# Review of a minibinder against a Streptomyces nucleic acid-binding protein

Target, a nucleic acid-binding protein from Streptomyces: MATTYDFPSDLLAGQEELHQVRAELSALLKRLPWSVEPLDGFSDENGWRKVERPASPGWSADEQAEVEKLRRRERELAVFVSTHRYWSEITGPDQVTARSELKRAHEDPARKTPPGNT

Starting minibinder: ELEKLIYLYYELIEANLRGGRGAEEVLKKIKNVLSSPFMIDQGSEFIEYPKTEKSKEKAAILKNIIDKLKNGEEVSNEDIEKAAKIFMFFLTQ

Predicted starting complex, target first:
């Protein structure tokens, strides 16, 4: 039987928002060039192998601001979750298990009040 | 120490997005944090108690790197970055 942890609601909310921010960042970054700065592309055929990198036009100021805002929030949430005082309440051999369960808590309907039917 | 690692990790992300400018200096600071006794102990906990196939894979990679840090062996910048990413995985992902 899996160990069940009673996470504080602010910790659960923080982890859920962290997941959402990371998903939003991932989607946004897929649509952006690989570098913030404009950089020339290159093809390195030196020696016996070929390395290619496309030119990057860089990011607009609006794109930079949007990513910076999301990244700042991501960092704040990562610190909040990782250093939450709840972890000092986990005694015994396996705080690692508790952290792993938190990461999956949004997938567990048992942590929510069910409506009483299927 | 956890908070310091997290701040440095995001600083590394920013450096990489700007073509890698300053990344080596950030990675040196990350290496110093990861080499501390507290962080070595934390890494060993992650290595010993993985719970999923994905976390077992990451734990194996981290073990190699942690063993090198414990023995004072040279660790590449690529491996330091991997170790930081694995710490972030266990801490917040």
């Amino acid at each position: 039987m899996a160990t069940t942890y009673d996470f504080p609601s602010d910790l659960l909310a923080g982890q859920e928002e962290l997941h959402q921010v990371r998903a939003e960042l991932s989607a946004l970054l897929k649509r952006l060039p690989w570098s913030v700065e404009p950089l020339d592309g290159f093809s390195d055929e030196n020696g016996w192998r070929k390395v290619e990198r496309p030119a990057s036009p860089g990011w607009s100021a609006d794109e930079q601001a949007e990513v910076e805002k999301l990244r700042r929030r991501e960092r704040e949430l990562a610190v909040f979750v990782s250093t939450h005082r709840y972890w000092s309440e986990i005694t015994g051999p396996d705080q690692v298990t508790a952290r792993s369960e938190l990461k999956r808590a949004h997938e567990d309907p048992a942590r929510k009040t069910p409506p009483g039917n299927t | 120490e956890l908070e310091k690692l997290i701040y440095l990790y995001y600083e590394l992300i920013e450096a990489n997005l700007r073509g890698g400018r300053g990344a080596e200096e950030v990675l040196k600071k990350i290496k110093n944090v990861l080499s501390s006794p507290f962080m070595i102990d934390q890494g060993s906990e992650f290595i010993e108690y993985p719970k999923t196939e994905k976390s077992k894979e990451k734990a194996a990679i981290l073990k190699n790197i942690i063993d090198k840090l414990k023995n004072g062996e040279e660790v590449s910048n690529e491996d330091i970055e991997k170790a930081a990413k694995i710490f972030m995985f266990f801490l917040t992902q």

All structures and binding outcomes described here were computed, and none was measured.

## 1. I13L

I13L was predicted to be neutral for binding relative to the starting design, which served as the parent sequence. In the binder's first helix, I13 only grazed target R71, whereas leucine rested against it. Binder Y10 also picked up a contact with target A78. Moving the branch point of the side chain appeared to give a closer fit without an overall benefit, and I13 was retained.

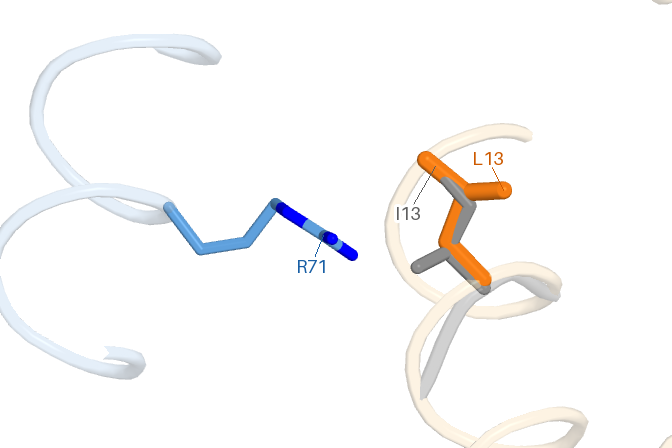
I13L beside target R71, with the old side chain in gray, the new one in orange and the target residue in blue. Throughout, dashed lines are the polar contacts of just the one model drawn; the description keeps to bonds found in a majority of the models.

## 2. E3Y and K51Y

The binder bearing E3Y and K51Y was predicted to engage the target far less tightly than the parent sequence did. Binder E3, in the first helix, had lain against target V79, and binder K51, in a loop, had touched and hydrogen-bonded to target T97.

The mutant could not be placed reliably on the target, so the contacts of the tyrosines were unknown. A rigid ring may have been a poor substitute for a flexible, charged side chain at either site. Both mutations were discarded.

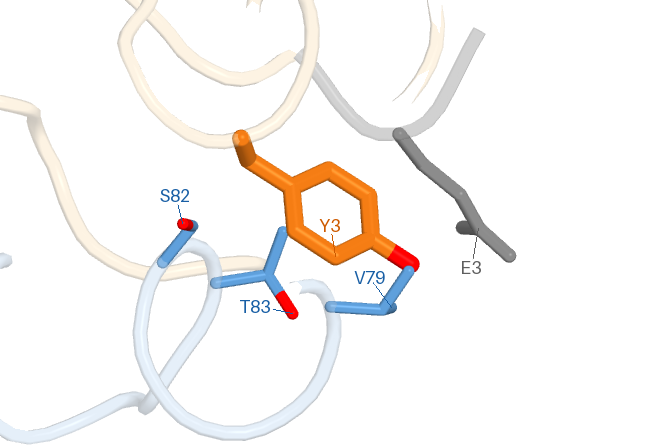
E3Y near target V79, S82 and T83, with the mutant laid onto the parent's pose.

## 3. Q93H

With Q93H, the binder was expected to bind about as tightly as the parent sequence. Its C-terminal Q93 had leaned on target R22, while histidine only brushed target H19, R22 and K103. Histidine is mostly uncharged at neutral pH and probably offered this basic patch little more than glutamine had. The mutation was not kept.

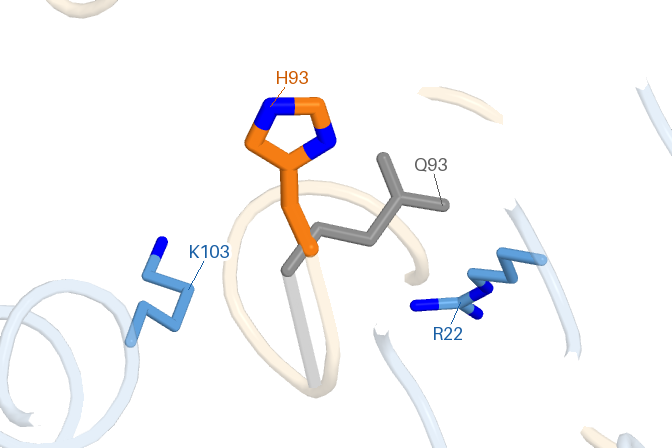
Q93H with target R22 and K103.

## 4. N16D, L17E and Q93D

The combination of N16D, L17E and Q93D helped predicted binding. In the binder's first helix, N16 had lacked a stable partner, and D16 formed a salt bridge with target R49. Binder E17 kept the leucine's backbone hydrogen bond to target V36 and its contact with target W59, gave up the packing against V36, and added a salt bridge to target R71. At the C-terminus, binder D93 turned a simple contact with target R22 into a salt bridge.

Each new carboxylate met an arginine, which suggested that charge complementarity drove the gain, although the share of each mutation was unknown. All three entered the parent sequence.

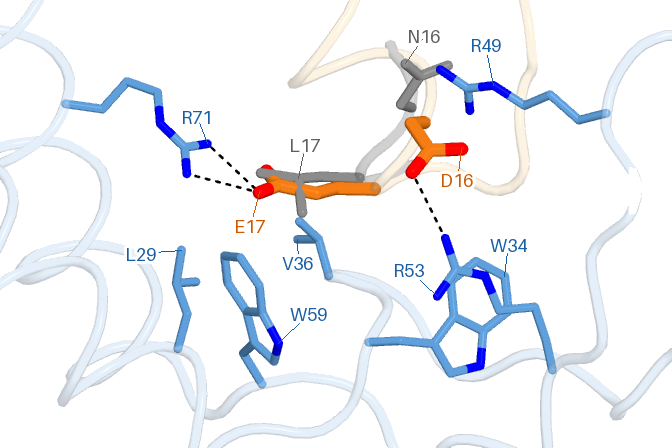
L17E and N16D among target L29, W34, V36, R49, R53, W59 and R71.

## 5. Q42I and K51R

When Q42I and K51R were introduced into the parent sequence, modelled binding was left essentially unchanged. Binder Q42, in the third helix, had skimmed target Q95, and isoleucine made no lasting contact. Binder K51 had rested on target T97, whereas arginine hydrogen-bonded to that residue and to the backbone of target P93. Elsewhere, binder Y7 lost its contact with target R75.

Surface hydrogen bonds compete with water and may have added little, or gains and losses may have cancelled. Neither mutation was carried forward.

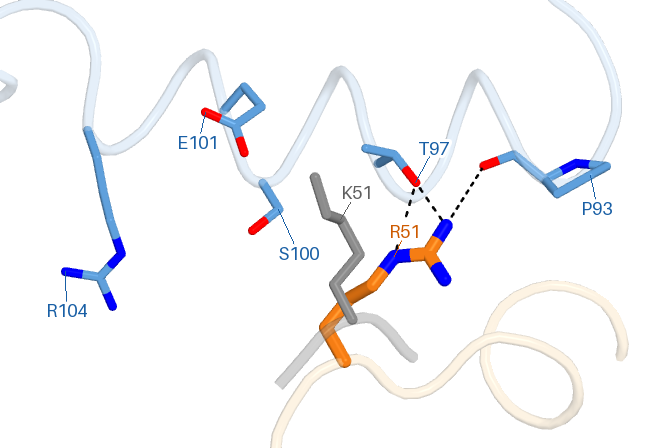
K51R with target P93, T97, S100, E101 and R104.

## 6. S55E and N77F

In predicted binding, the mutant with S55E and N77F was improved. Binder S55, in the fourth helix, had made no consistent contact, while the longer glutamate reached target S100 with a hydrogen bond and target K103 with a salt bridge. In the fifth helix, binder N77 already lay against target W48, and phenylalanine kept that contact.

An aromatic ring plausibly suited the tryptophan better than a polar amide, but the new charge pair could equally have explained the gain. Both mutations joined the parent sequence.

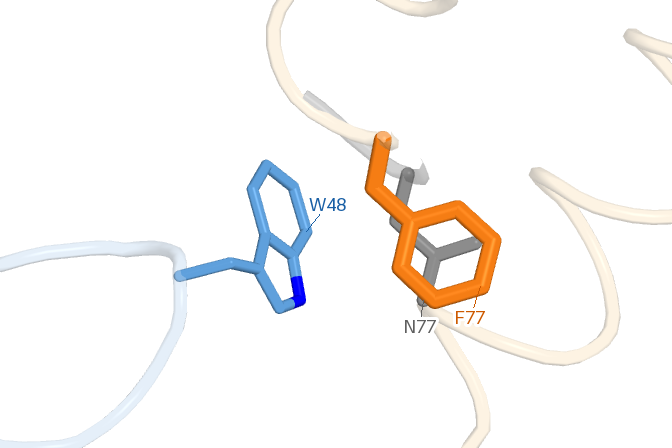
N77F beside target W48.

## 7. Y10H and L91S

Together, Y10H and L91S were predicted to be detrimental relative to the parent sequence. Binder Y10, in the first helix, had hydrogen-bonded to target R22 and E74. The shorter histidine kept the bond to E74 and the packing against target E74 and R75, but no longer bonded to R22. In the fifth helix, binder L91 had sat against target S82, whereas serine only grazed target S82 and R99.

Binder L2 gained a contact with target S82, but binder K51 left target T97, and binder T92 lost its backbone hydrogen bond to target Q15 and its packing on target L18. The smaller side chains may have loosened the region around the binder's C-terminus. Both mutations were dropped.

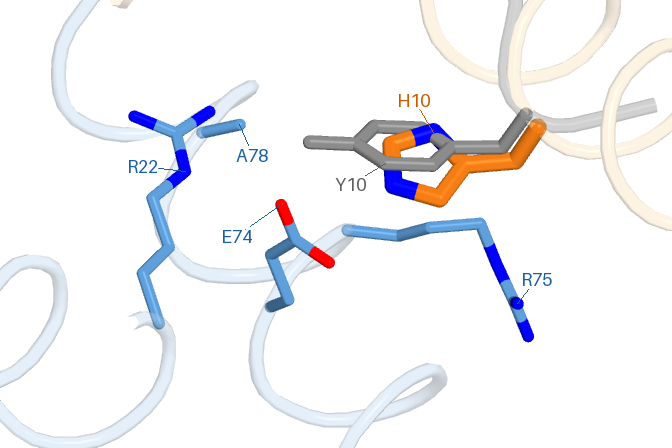
Y10H with target R22, E74, R75 and A78.

## 8. E24R and Q42W

The binder carrying E24R and Q42W was modelled as engaging the target less tightly than the parent sequence did. Binder E24, in the second helix, had packed against target W48 and hydrogen-bonded to it, while arginine found no steady partner. Binder W42 lay against target R99, replacing the glutamine's faint contact with target Q95, and binder R21 gained a salt bridge to target E37.

Losing the contact with target W48 was a plausible cause, though the bulky ring at binder position 42 could also have been costly. The parent sequence stayed as it was.

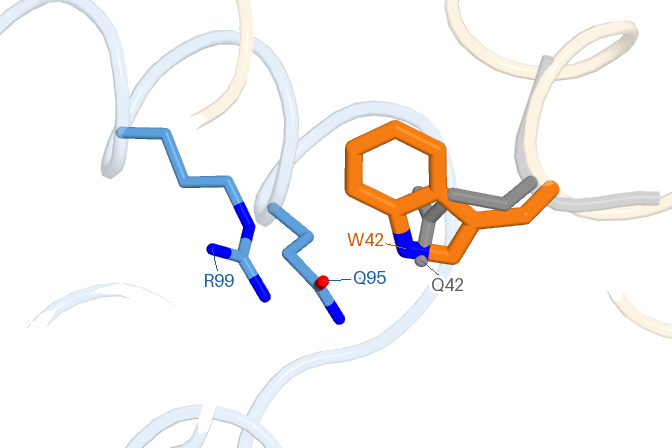
Q42W with target Q95 and R99.

## 9. E24K

With E24K, the binder was expected to bind just as tightly. Lysine lost the hydrogen bond to target W48 but still lay against it, presumably through its methylene groups. This suggested that neither the hydrogen bond nor the negative charge was essential, and that charge reversal alone was unlikely to explain the previous mutant. E24 was retained.

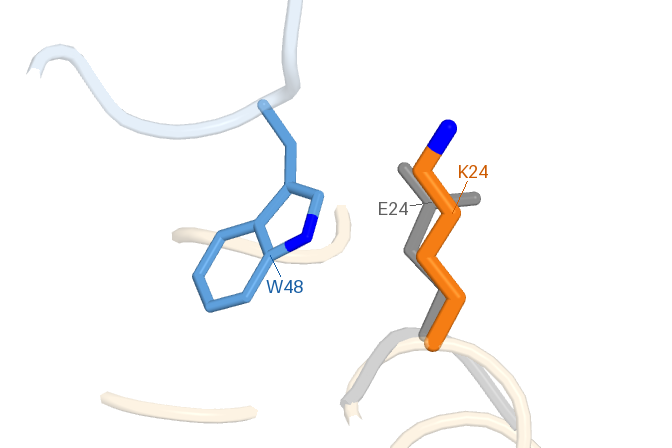
E24K beside target W48.

## 10. Q42D, F89A and L91K

The combined Q42D, F89A and L91K change hurt predicted binding severely. In the parent's fifth helix, the backbone of F89 had hydrogen-bonded to target K103 and L91 had contacted target S82. Binder Q42 had scarcely reached target Q95.

No dependable bound arrangement emerged for the mutant. Alanine can make the same backbone bond as phenylalanine, so any harm from F89A more likely came from losing the ring. Removing large hydrophobic side chains may have unsettled this helix, but no single mutation could be blamed, and none was kept.

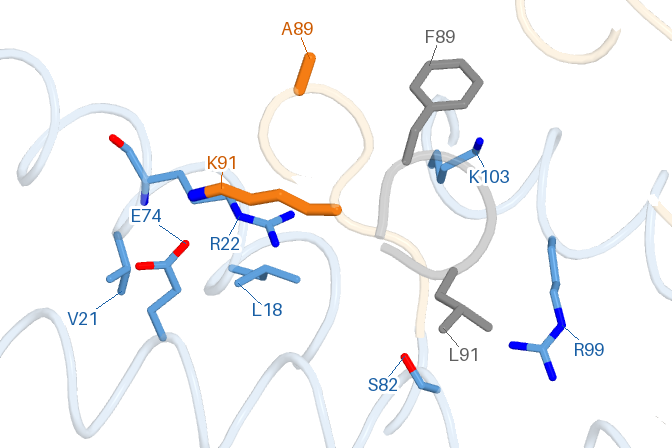
L91K and F89A, laid onto the parent's pose, with target L18, V21, R22, E74, S82, R99 and K103.

## 11. L2Y and Q42Y

When L2Y and Q42Y were introduced into the parent sequence, computed binding was weakened. At the start of the first helix, binder L2 had lightly touched target S82 and T83, and tyrosine added only glancing contacts with target Q95 and R99. Binder Y42 gained a hydrogen bond to target R99, while binder T92 lost its packing against target L18.

As with Q42W, an aromatic residue reaching target R99 accompanied a poorer prediction, though neither was tested alone. Both mutations were set aside.

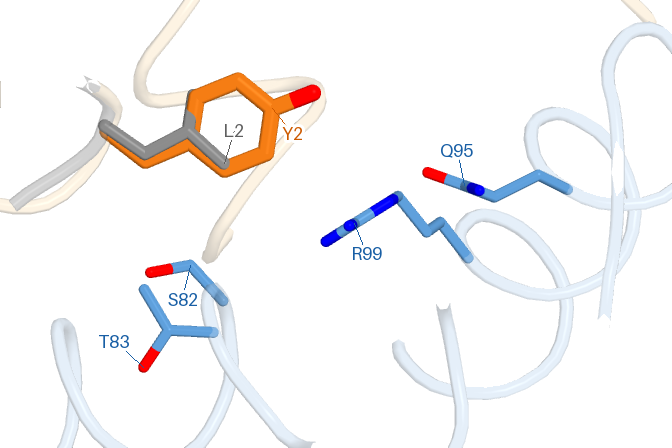
L2Y with target S82, T83, Q95 and R99.

## 12. A23M

The A23M mutant showed improved predicted binding. In the second helix, binder A23 had only just reached target R49, whereas methionine settled against both target W48 and R49. Binder D16 also gained a salt bridge to target R53, while binder E81 lost one to target R49.

The long, flexible, nonpolar side chain probably covered surface on the tryptophan and the arginine's stem that alanine had left open. Here the gain could be assigned to a single mutation, and A23M entered the parent sequence.

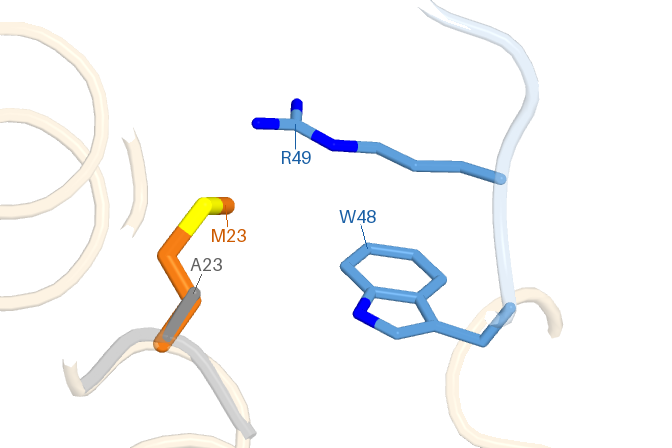
A23M with target W48 and R49.

## 13. P37K

P37K was predicted to be neutral relative to the parent sequence. Neither proline nor lysine at this position in the binder's third helix made a sustained contact with the target, consistent with a tolerant site away from the interface. P37 was retained.

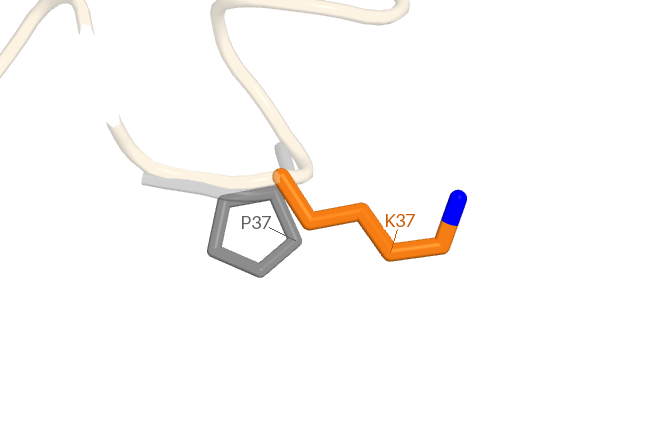
P37K, with no target residue close enough to be drawn.

## 14. E1M and D41N

The binder bearing E1M and D41N was predicted to engage the target more tightly than the parent sequence did. Neither the binder's N-terminal residue nor position 41, in its third helix, held a contact with the target before or after. Each mutation removed a negative charge, but the contacts did not explain the gain. Both were carried forward.

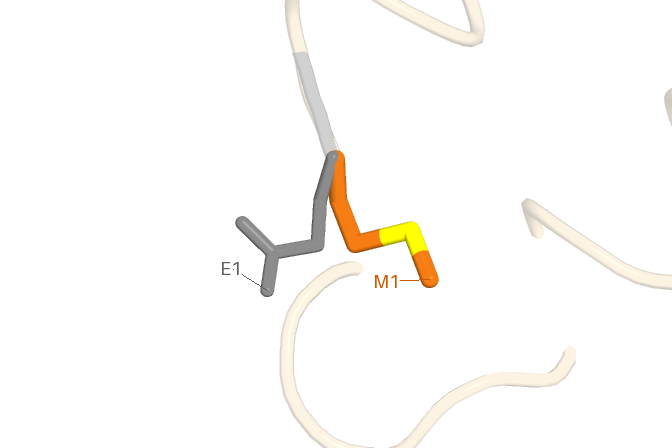
E1M, with no target residue near enough to be shown.

## 15. I13M, L27K and F46W

With I13M, L27K and F46W, the binder was expected to bind far less tightly. Binder M13 grazed target R71 as isoleucine had, and binder W46, in the third helix, kept the phenylalanine's contact with target V96. The larger difference lay in the second helix, where binder L27 had rested on target W48 and lysine did not. Binder M23 also came away from target W48 and R49, and binder D16 lost its salt bridge to R49.

Placing a charge in the hydrophobic cluster around target W48 was the likeliest cause, although L27K was not tested alone. All three mutations were discarded.

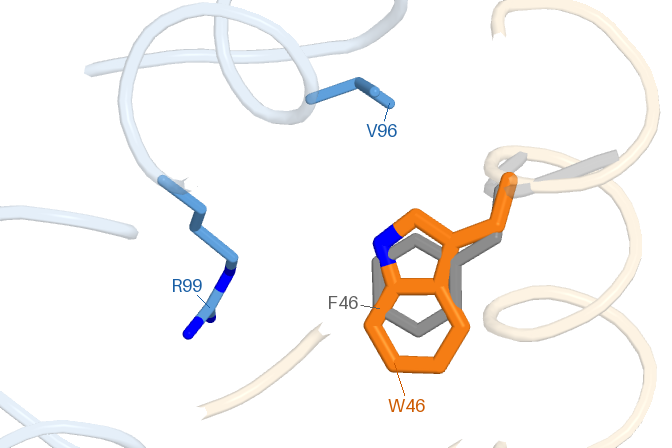
F46W with target V96 and R99.

## 16. Y49H

The Y49H change was neutral for modelled binding. Binder Y49, in a loop, had covered target G92, P93 and V96, and histidine kept only P93 and V96. Binder E45 took up contact with target G92, while binder D93 lost its salt bridge to target R22. A smaller ring seemed sufficient here but offered no advantage, so Y49 stayed.

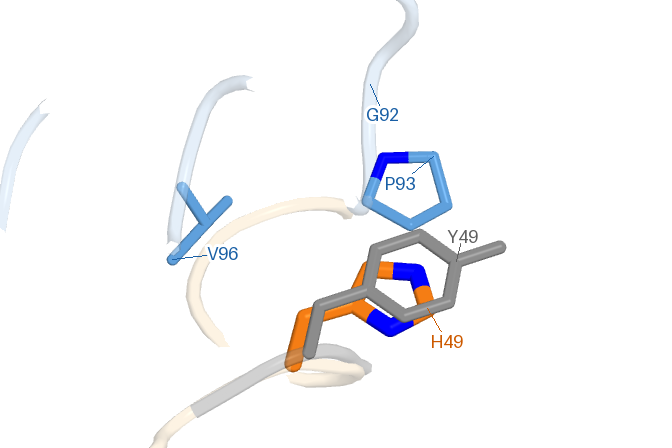
Y49H with target G92, P93 and V96.

## The final design and what the target favored

The best design was mutant 14, which carried E1M, N16D, L17E, A23M, D41N, S55E, N77F and Q93D. It was predicted to bind far better than the starting design, and its interface was modelled with confidence.

Final sequence: MLEKLIYLYYELIEADERGGRGMEEVLKKIKNVLSSPFMINQGSEFIEYPKTEKEKEKAAILKNIIDKLKNGEEVSFEDIEKAAKIFMFFLTD

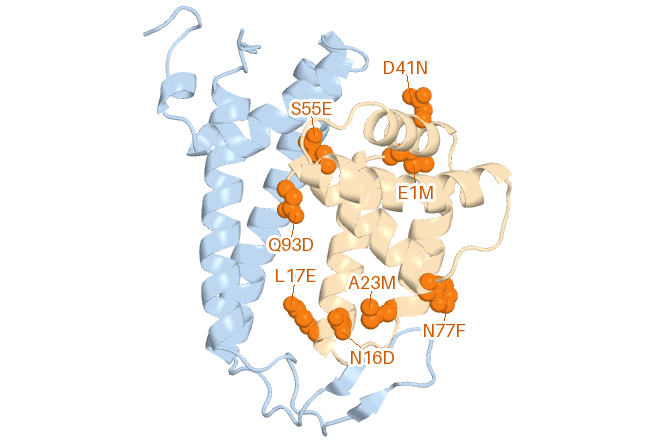
The final complex, with the target in pale blue, the binder in pale orange and the side chains that differ from the start as orange spheres.

The predictions favored a binder whose first helix laid E3, I6 and Y7 along the target surface formed by R75, A78 and V79, with binder Y10 long enough to hydrogen-bond to both target R22 and E74. Around this core they favored acidic side chains facing target arginines: binder E14 with R75, D16 with R49 and R53, E17 with R71, and D93 with R22. Binder R18 supplied the opposite pairing with target E37, and binder E55 hydrogen-bonded to target S100.

Target W48 was best served by sizeable hydrophobic side chains at binder positions 23, 27 and 77. Rings at binder positions 46 and 49 covered target V96, with binder K51 on target T97. Near the C-terminus, the backbone of binder F89 bonded to target K103, binder L91 met target S82, and binder T92 held target Q15, L18 and R22.

The changes to avoid were all inferred from combined mutations: a charge at binder position 27, small or charged replacements for F89 and L91, a shorter residue at 10, tyrosines at 3 and 51, and large aromatics at 42. Extra contacts alone were often not enough. The predictions most clearly favored pairing acids with the target's basic residues and extending the nonpolar cover of its W48.